The target was the sensory/regulatory protein RpfC from Fuerstiella marisgermanici.

Target sequence: MGDSNKQVRLINRLRDKGPIRVLVADDEPVIRRIVCVFLKEIGYPTTEVETGLELIDAVANHNHDLILTNVEMPGINGLDAVARVRKQELLTGTRTPIIVMSSSYDRSLCMEAGADDFIRKPIVAERLFETIDRVLT

Starting minibinder sequence: MLSLEEKIKLIEKTLKEFGEDYKEAVERIKEEMKKNPDISFEELKEKVPAPEDEYSETFWLYTKVIMNM

In silico complex, binder last:
């Protein structure tokens, strides 16, 4: 209740930065749906992938301004995918903001792999928006 | 279109992320959906008490999303 003005200002600040193209990687369709609902609220278009390999492929073939990735994914997990994205980016001299979402991994492991920030599940809109605001500043 | 059984499994798997404070609510949601597979989200939310904390709004959003899958 007391934070409604803060949340409105946060949403407006994020909308002013957009539209930011967001790559969302998670093998759970409920999580992808929730995150995409939140991102739609601030006007950010999304591309969804379900595996670490698809994440790597999407980064190689398309431009994105922000990556939200789960850790626990089949095949190549999200931290391995982040590390491979960072290696590719060394060659191009770019650095895409990457936020890692996880229920079990600790923050330090995610940051060591190359993430810019971390969100523990469940994904709450305010925390997601605050984290995005931080990494895009 | 997910079956009732599939929705119950998603509820259990997904909503456990909200932790111990929500465990009783999760069990009640599963019970009410089994009792009335056609229960609306609004009726379910009225029947099931849940914590009123910073996660409450998100908890119900997750529940609504699963019910509509």
């Amino acid at each position: 209740m007391g934070d409604s003005n803060k949340q409105v200002r946060l949403i407006n600040r994020l909308r002013d930065k957009g539209p930011i193209r967001v790559l969302v990687a998670d093998d759970e369709p409920v999580i992808r749906r929730i995150v995409c609902v939140f991102l739609k609220e601030i006007g950010y278009p999304t591309t969804e992938v379900e595996t670490g390999l698809e994440l790597i492929d999407a980064v190689a073939n398309h431009n994105h301004d922000l990556i939200l990735t789960n850790v626990e994914m089949p095949g190549i997990n999200g931290l391995d995918a982040v590390a491979r994205v960072r290696k590719q980016e060394l060659l191009t001299g770019t650095r895409t903001p990457i936020i890692v979402m996880s229920s079990s991994y600790d923050r330090s492991l995610c940051m060591e792999a190359g993430a810019d920030d971390f969100i523990r599940k469940p994904i709450v809109a305010e925390r997601l928006f605050e984290t995005i605001d931080r990494v895009l500043t | 279109m997910l079956s009732l059984e599939e929705k119950i499994k998603l509820i259990e798997k997904t909503l456990k992320e909200f932790g111990e404070d929500y465990k009783e609510a999760v069990e009640r949601i599963k019970e009410e959906m089994k009792k009335n597979p056609d229960i609306s989200f609004e009726e379910l939310k009225e029947k099931v008490p849940a914590p009123e904390d910073e996660y409450s709004e998100t908890f119900w959003l997750y529940t609504k999303v699963i019910m509509n899958m």

All structures and outcomes described here were computed predictions, and none was checked by experiment.

## Candidate 1: positions 17 and 18

The mutations p.Glu17Val/p.Phe18Tyr changed neighbours in the binder's helix 1 that both rested against target Pro122. Carrying them, the binder was predicted to be far weaker than the starting design, which remained the baseline. Both new side chains still met Pro122, so the contacts did not explain the drop.

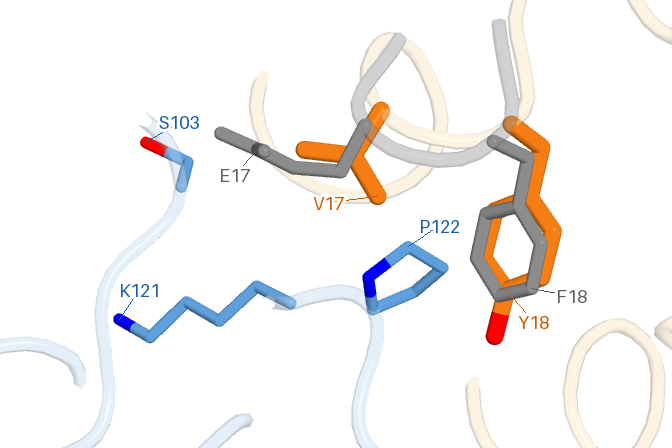
The p.Glu17Val/p.Phe18Tyr mutations, with old side chains in gray, new ones in orange, and target Ser103, Lys121 and Pro122 in blue. Only one of the repeated predictions is pictured each time, with dashes for its possible hydrogen bonds; the description keeps to bonds found in a majority of the models.

## Candidate 2: positions 61 and 62

In helix 4, p.Leu61Ala/p.Tyr62Ser shortened a leucine lying against target Ile34 and Phe38, and a tyrosine that touched target Ile31 and Ile34 and hydrogen-bonded to the Ile123 backbone. The variant showed poorer predicted binding and was dropped. Both small residues only grazed the target, although binder Thr58 picked up a backbone bond to Ile123. The lost hydrophobic packing probably outweighed that compensation.

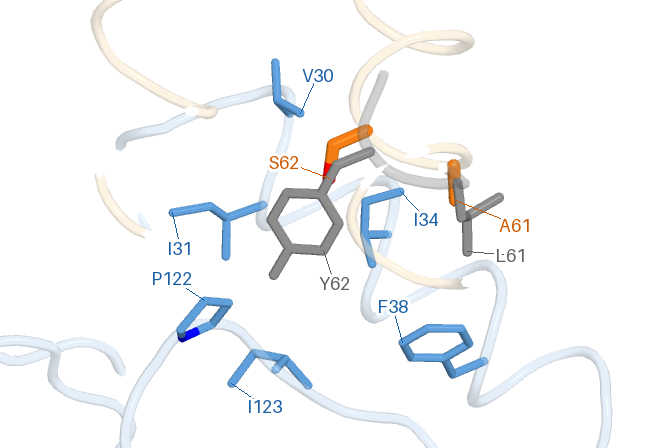
The p.Leu61Ala/p.Tyr62Ser mutations beside target Ile31, Ile34, Phe38 and Ile123.

## Candidate 3: positions 10 and 54

The pair p.Leu10Ile/p.Glu54Met altered a helix 1 contact with target Val30 and a loop residue salt-bridged to target Arg127. For this pair, the model expected binding to hold roughly level, and the baseline stayed. Binder Ile10 still met Val30, while Met54 hardly reached Arg127. Either the salt bridge mattered little, or new contacts from binder Thr14 and Val65 offset its loss.

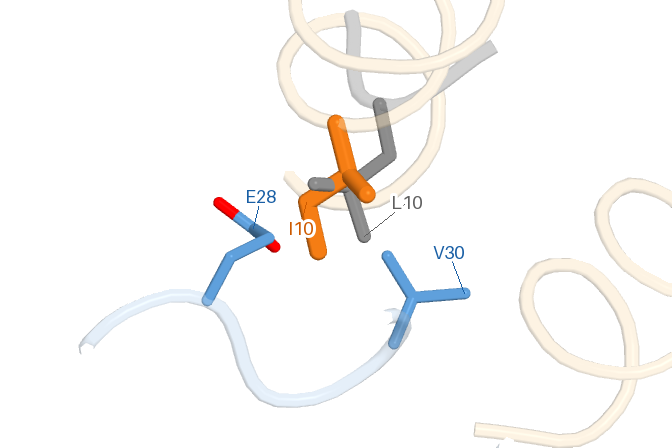
The p.Leu10Ile mutation near target Glu28 and Val30.

## Candidate 4: positions 54, 61 and 66

The mutations p.Glu54Asn/p.Leu61His/p.Ile66Met replaced, respectively, the binder's partners for target Arg127, for Ile34 and Phe38, and for Val30. When we introduced them, we saw much looser predicted binding and kept the baseline. The model could not place the binder reliably, leaving no contacts to interpret. A polar histidine facing hydrophobic residues was one plausible cause.

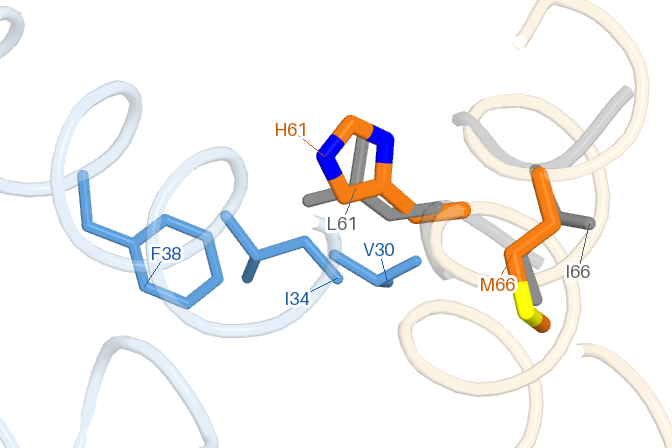
The p.Leu61His/p.Ile66Met mutations with target Val30, Ile34 and Phe38.

## Candidate 5: positions 13 and 62

With p.Lys13Trp/p.Tyr62Arg, the binder exchanged a lysine salt-bridged to target Glu28 and the tyrosine spanning target Ile31, Ile34 and Ile123. Our model suggested that this severely hindered recognition, and the pair was discarded. Binder Trp13 found no lasting contact, and Arg62 retained only Ile34. Losing the salt bridge and backbone bond, while bringing a charge to a hydrophobic patch, probably contributed.

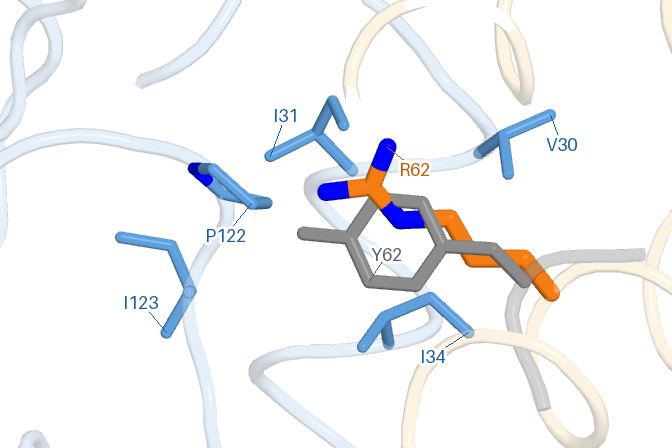
The p.Tyr62Arg mutation among target Ile31, Ile34 and Ile123.

## Candidate 6: positions 17 and 56

The pair p.Glu17Gln/p.Ser56Thr changed the glutamate on target Pro122 and a helix 4 serine without a stable target contact. Carrying both, the binder was predicted to be stronger than the baseline, and it took over that role. Binder Gln17 touched target Lys121 as well as Pro122, while Thr56 made no regular contact. The neutral amide may have fitted this target loop better, though neither mutation was tested alone.

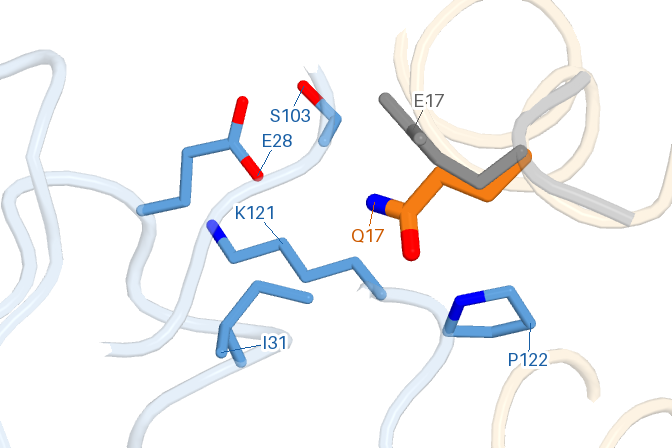
The p.Glu17Gln mutation near target Ser103, Lys121 and Pro122.

## Candidate 7: positions 14 and 55

The mutations p.Thr14His/p.Tyr55Ile replaced a helix 1 threonine on target Val30 and a helix 4 tyrosine on target Pro122 and Val124. This variant showed better predicted binding and became the baseline. Binder His14 reached across target Glu28, Val30 and Ile31, whereas Ile55 kept only Val124. The histidine ring's wider coverage offered a plausible reason, but its share could not be separated from the isoleucine's.

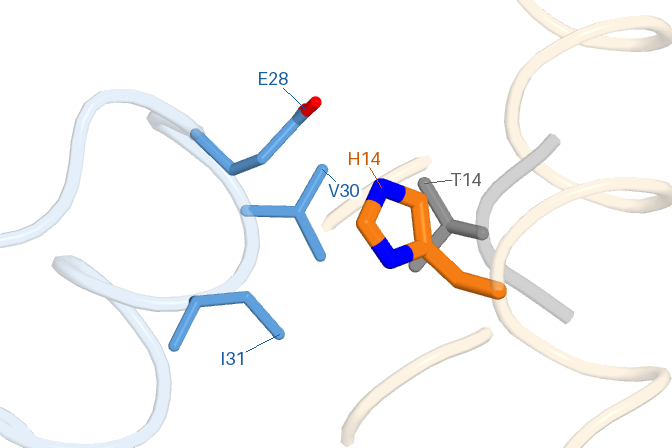
The p.Thr14His mutation beside target Glu28, Val30 and Ile31.

## Candidate 8: positions 14 and 66

Next, p.His14Trp/p.Ile66Glu enlarged the residue covering target Glu28, Val30 and Ile31 and put a charge on another partner of Val30. The model expected binding to fall steeply, so neither mutation was kept. No dependable bound arrangement emerged. Tryptophan may have been too bulky, or glutamate too costly to bury against valine.

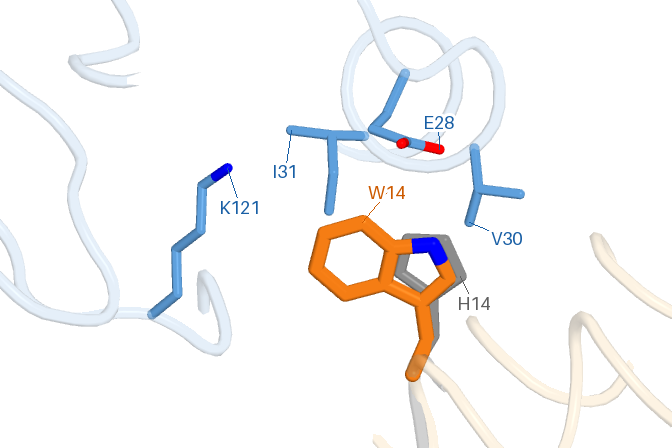
The p.His14Trp mutation with target Glu28, Val30, Ile31 and Lys121.

## Candidate 9: positions 55, 62 and 66

In helix 4, p.Ile55Trp/p.Tyr62Phe/p.Ile66Met changed the isoleucines on target Val124 and Val30 and the tyrosine bonded to the target's Ile123 backbone. On introducing them, we saw far looser modelled binding and left the baseline alone. Binder Trp55 touched target Pro122, Val124 and Arg127, Met66 stayed on Val30, and Phe62 kept its hydrophobic packing but lacked the hydrogen bond. This hinted that the tyrosine hydroxyl mattered, although either accompanying mutation could have been responsible.

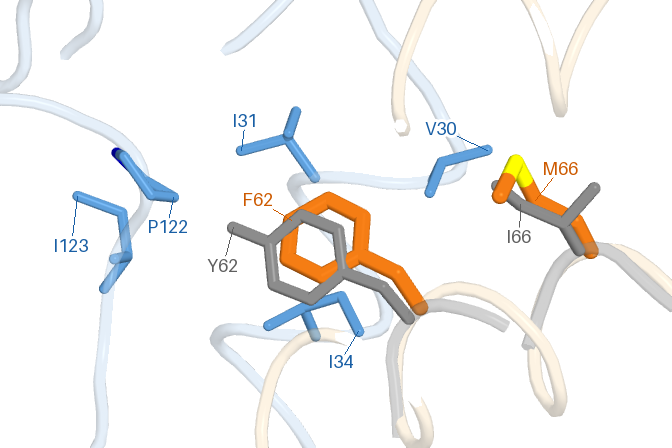
The p.Tyr62Phe/p.Ile66Met mutations near target Val30, Ile31, Ile34 and Ile123.

## Candidate 10: positions 10 and 61

The pair p.Leu10Val/p.Leu61Met replaced one leucine on target Val30 and another on target Ile34 and Phe38. Our model suggested that it greatly hindered recognition, and it was set aside. Binder Val10 scarcely reached Val30, while Met61 kept its partners and added target Val37. The shorter valine may have left a gap, and flexible methionine may have packed less firmly despite its reach.

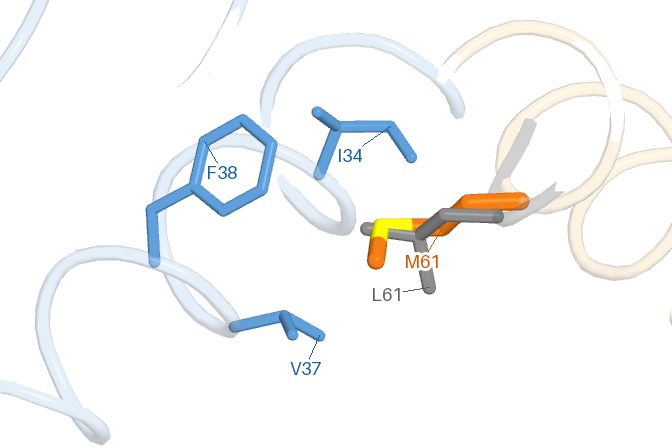
The p.Leu61Met mutation beside target Ile34, Val37 and Phe38.

## Candidate 11: positions 13, 55 and 58

The mutations p.Lys13Tyr/p.Ile55Leu/p.Thr58Ile altered the lysine paired with target Glu28 and two helix 4 residues on target Val124. With these, the binder was predicted to be much weaker than the baseline, which stood. Binder Tyr13 and Leu55 merely brushed their partners, while Ile58 kept Val124 and gained target Phe38. The added hydrophobic contact apparently could not make up for the missing salt bridge and looser packing.

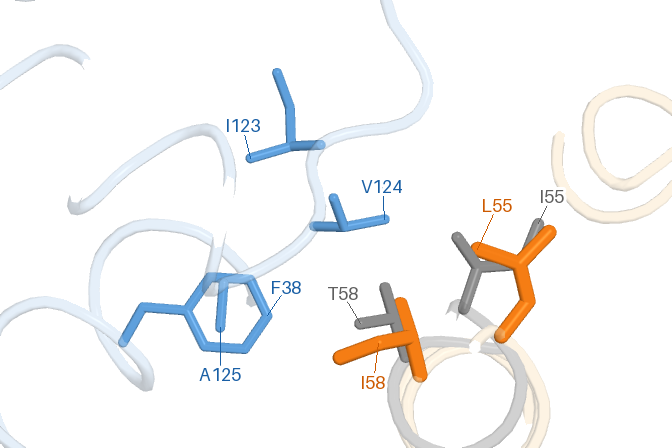
The p.Ile55Leu/p.Thr58Ile mutations with target Phe38, Ile123, Val124 and Ala125.

## Candidate 12: positions 29 and 56

The pair p.Ile29Val/p.Thr56Ser trimmed a helix 2 residue and restored the original serine in helix 4, at positions without persistent target contacts. The variant showed essentially unchanged predicted binding and was not adopted. Neither new residue engaged the target. Tolerance of the reversal suggested that binder Gln17 had supplied the gain in candidate 6.

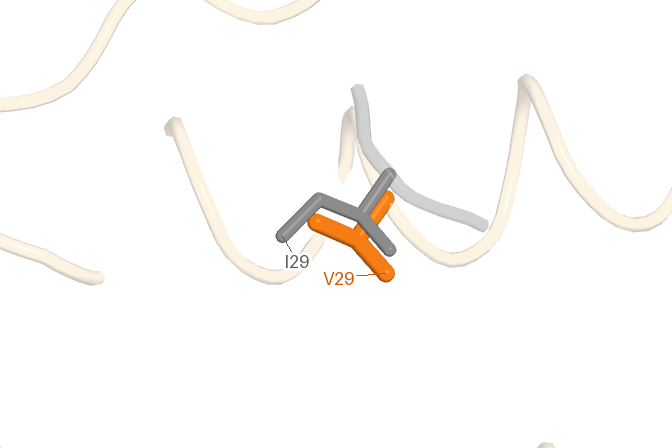
The p.Ile29Val mutation, with no target residue near enough to draw.

## Candidate 13: positions 10 and 58

With p.Leu10Gly/p.Thr58Ile, a binder side chain on target Val30 was removed and one on target Val124 enlarged. The model expected binding to fall sharply, and the baseline was retained. Binder Gly10 made only marginal contact, Ile58 stayed on Val124, and Tyr62 lost target Ile31. Glycine probably gave up both packing and helix stability, although Ile58 had also appeared in the much weaker prediction for candidate 11.

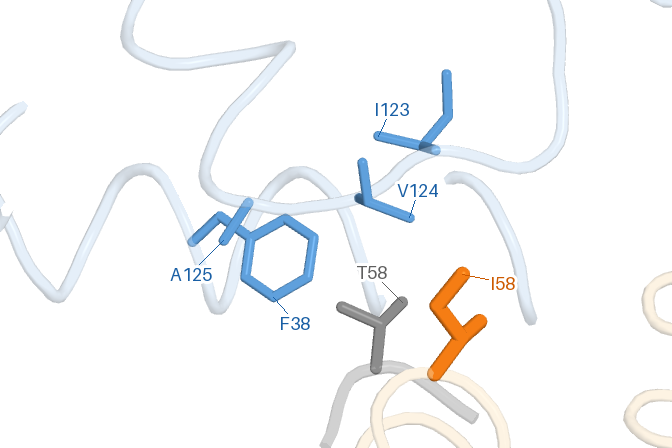
The p.Thr58Ile mutation near target Phe38, Ile123, Val124 and Ala125.

## Candidate 14: positions 17, 62 and 65

The mutations p.Gln17Leu/p.Tyr62Val/p.Val65Glu replaced the glutamine on target Pro122, the tyrosine bonded to target Ile123, and a helix 4 valine on target Arg33 and Ile34. When we introduced them, predicted binding became far looser, and none was carried forward. Binder Leu17 only skimmed the target, Val62 kept just Ile34, and Glu65 formed a salt bridge with Arg33. That ion pair seemed a poor exchange for the tyrosine's ring and backbone bond.

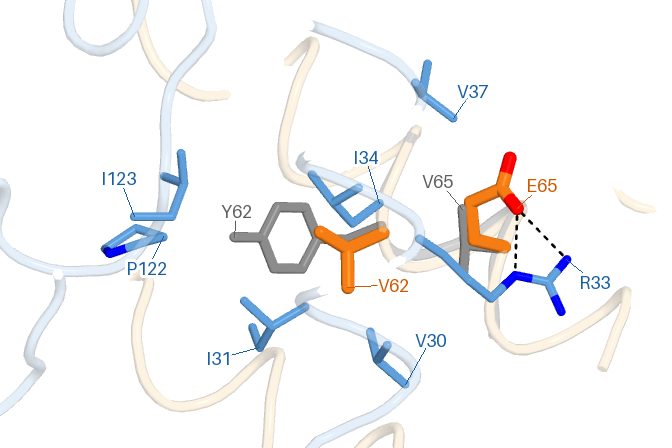
The p.Tyr62Val/p.Val65Glu mutations among target Ile31, Arg33, Ile34 and Ile123.

## Candidate 15: positions 55 and 61

The pair p.Ile55Lys/p.Leu61Ala changed hydrophobic residues lying on target Val124 and on target Ile34 and Phe38. Our model suggested that it hindered recognition, so the baseline stayed. Binder Lys55 had no consistent partner, and Ala61 touched only Phe38, which binder Thr58 now also met. Reduced cover of Val124 and Ile34 was the likely cost.

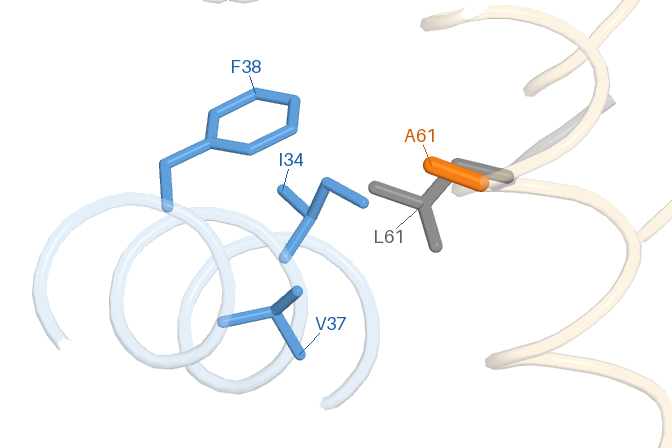
The p.Leu61Ala mutation beside target Ile34, Val37 and Phe38.

## Candidate 16: positions 2, 58 and 68

The mutations p.Leu2Ala/p.Thr58Ser/p.Asn68Asp changed the threonine on target Val124 and two residues near the binder's ends that lacked regular target contacts. Carrying them, the binder was predicted to be stronger, and it became the baseline. Binder Ser58 kept Val124 and hydrogen-bonded to the backbone of target Ala125, while binder Phe18 also reached Val124. Removing a methyl group may have let the hydroxyl approach the backbone. Binder Ala2 and Asp68 found no stable partners, but could have contributed indirectly.

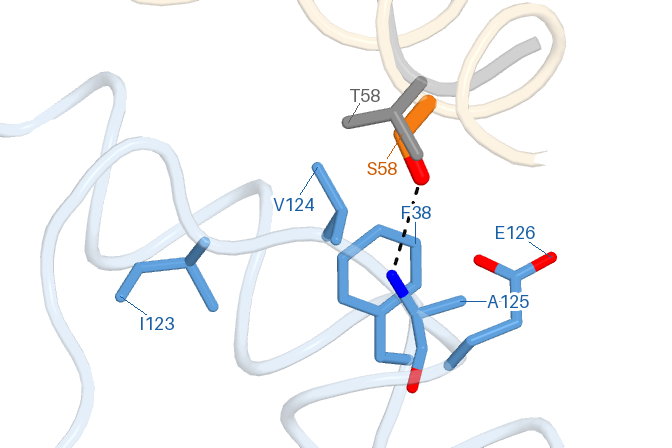
The p.Thr58Ser mutation with target Phe38, Val124 and Ala125.

## Candidate 17: positions 18, 54 and 65

The set p.Phe18Val/p.Glu54Arg/p.Val65Glu replaced the ring on target Pro122 and Val124, a glutamate now grazing target Glu126, and the valine on target Val30, Arg33 and Ile34. The variant showed far poorer predicted binding and was dropped. Binder Val18 lost Val124, Arg54 touched target Gln7, and Glu65 salt-bridged to Arg33 but lost Val30. Binder Leu10 and His14 also came off Val30, suggesting that helix 1 had loosened.

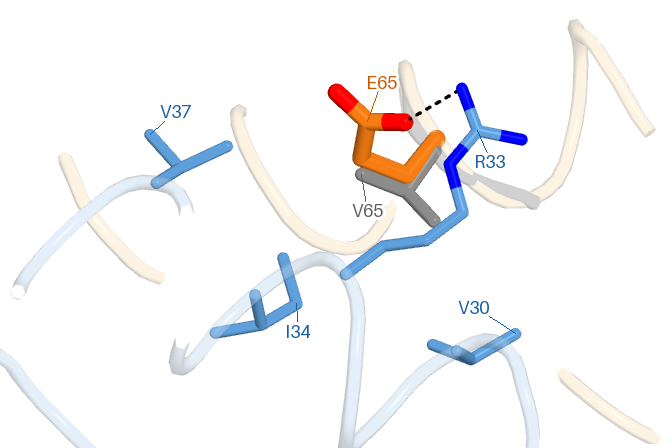
The p.Val65Glu mutation near target Val30, Arg33, Ile34 and Val37.

## Candidate 18: positions 17, 54 and 69

The mutations p.Gln17Trp/p.Glu54Arg/p.Met69Trp changed the glutamine on target Lys121 and Pro122, the glutamate near target Glu126, and the terminal methionine on target Pro29 and Val30. The model expected binding to hold about level, and the baseline was kept. Binder Trp17 traded Lys121 for target Ser103, Arg54 salt-bridged to Glu126, and Trp69 added target Arg33, while Val65 lost Val30. These positions seemed to accommodate large side chains without net benefit.

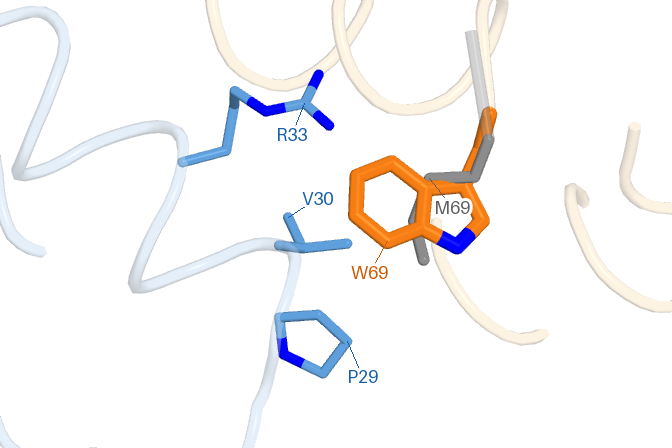
The p.Met69Trp mutation beside target Pro29, Val30 and Arg33.

## Final design and target preferences

The best design was candidate 16, predicted to bind far better than the start. It had accumulated p.Leu2Ala/p.Thr14His/p.Glu17Gln/p.Tyr55Ile/p.Ser56Thr/p.Thr58Ser/p.Asn68Asp, and its interface was modelled with confidence.

Final sequence: MASLEEKIKLIEKHLKQFGEDYKEAVERIKEEMKKNPDISFEELKEKVPAPEDEITESFWLYTKVIMDM

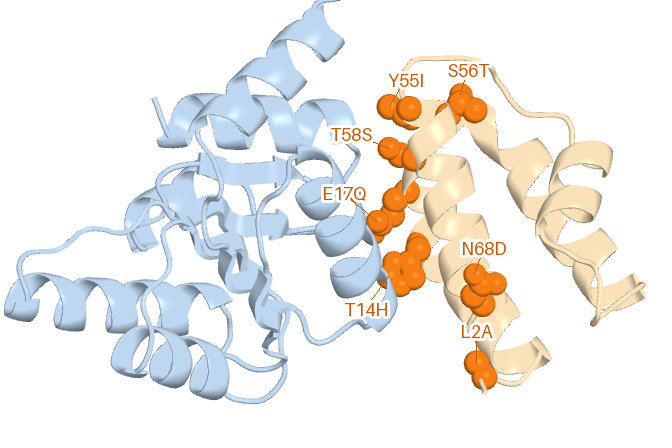
The whole final complex, with the target pale blue, the binder pale orange, and side chains differing from the start as orange spheres.

The predictions favored a binder whose helices 1 and 4 covered both the target's helical patch of Val30, Ile31, Ile34 and Phe38 and its stretch from Lys121 to Ala125. Because mutations always came in groups, preferences at single positions remained inferences.

On the binder, the favored hydrophobic face comprised Leu10, Phe18, Ile55, Leu61, Val65 and Ile66, together with Tyr62, which combined ring packing with a hydrogen bond to the target backbone. Around these, the predictions favored a small hydroxyl side chain at 58 for another backbone bond, histidine at 14, neutral glutamine at 17, and lysine at 13 opposite target Glu28. Binder positions 54, 56 and 69 appeared more permissive.

The predictions argued against replacing binder Tyr62, shrinking Leu10, Phe18 or Leu61, enlarging position 58, or placing charges at 55, 65 or 66. New salt bridges and extra contacts did not rescue candidates that gave up this central packing or the tyrosine's backbone bond.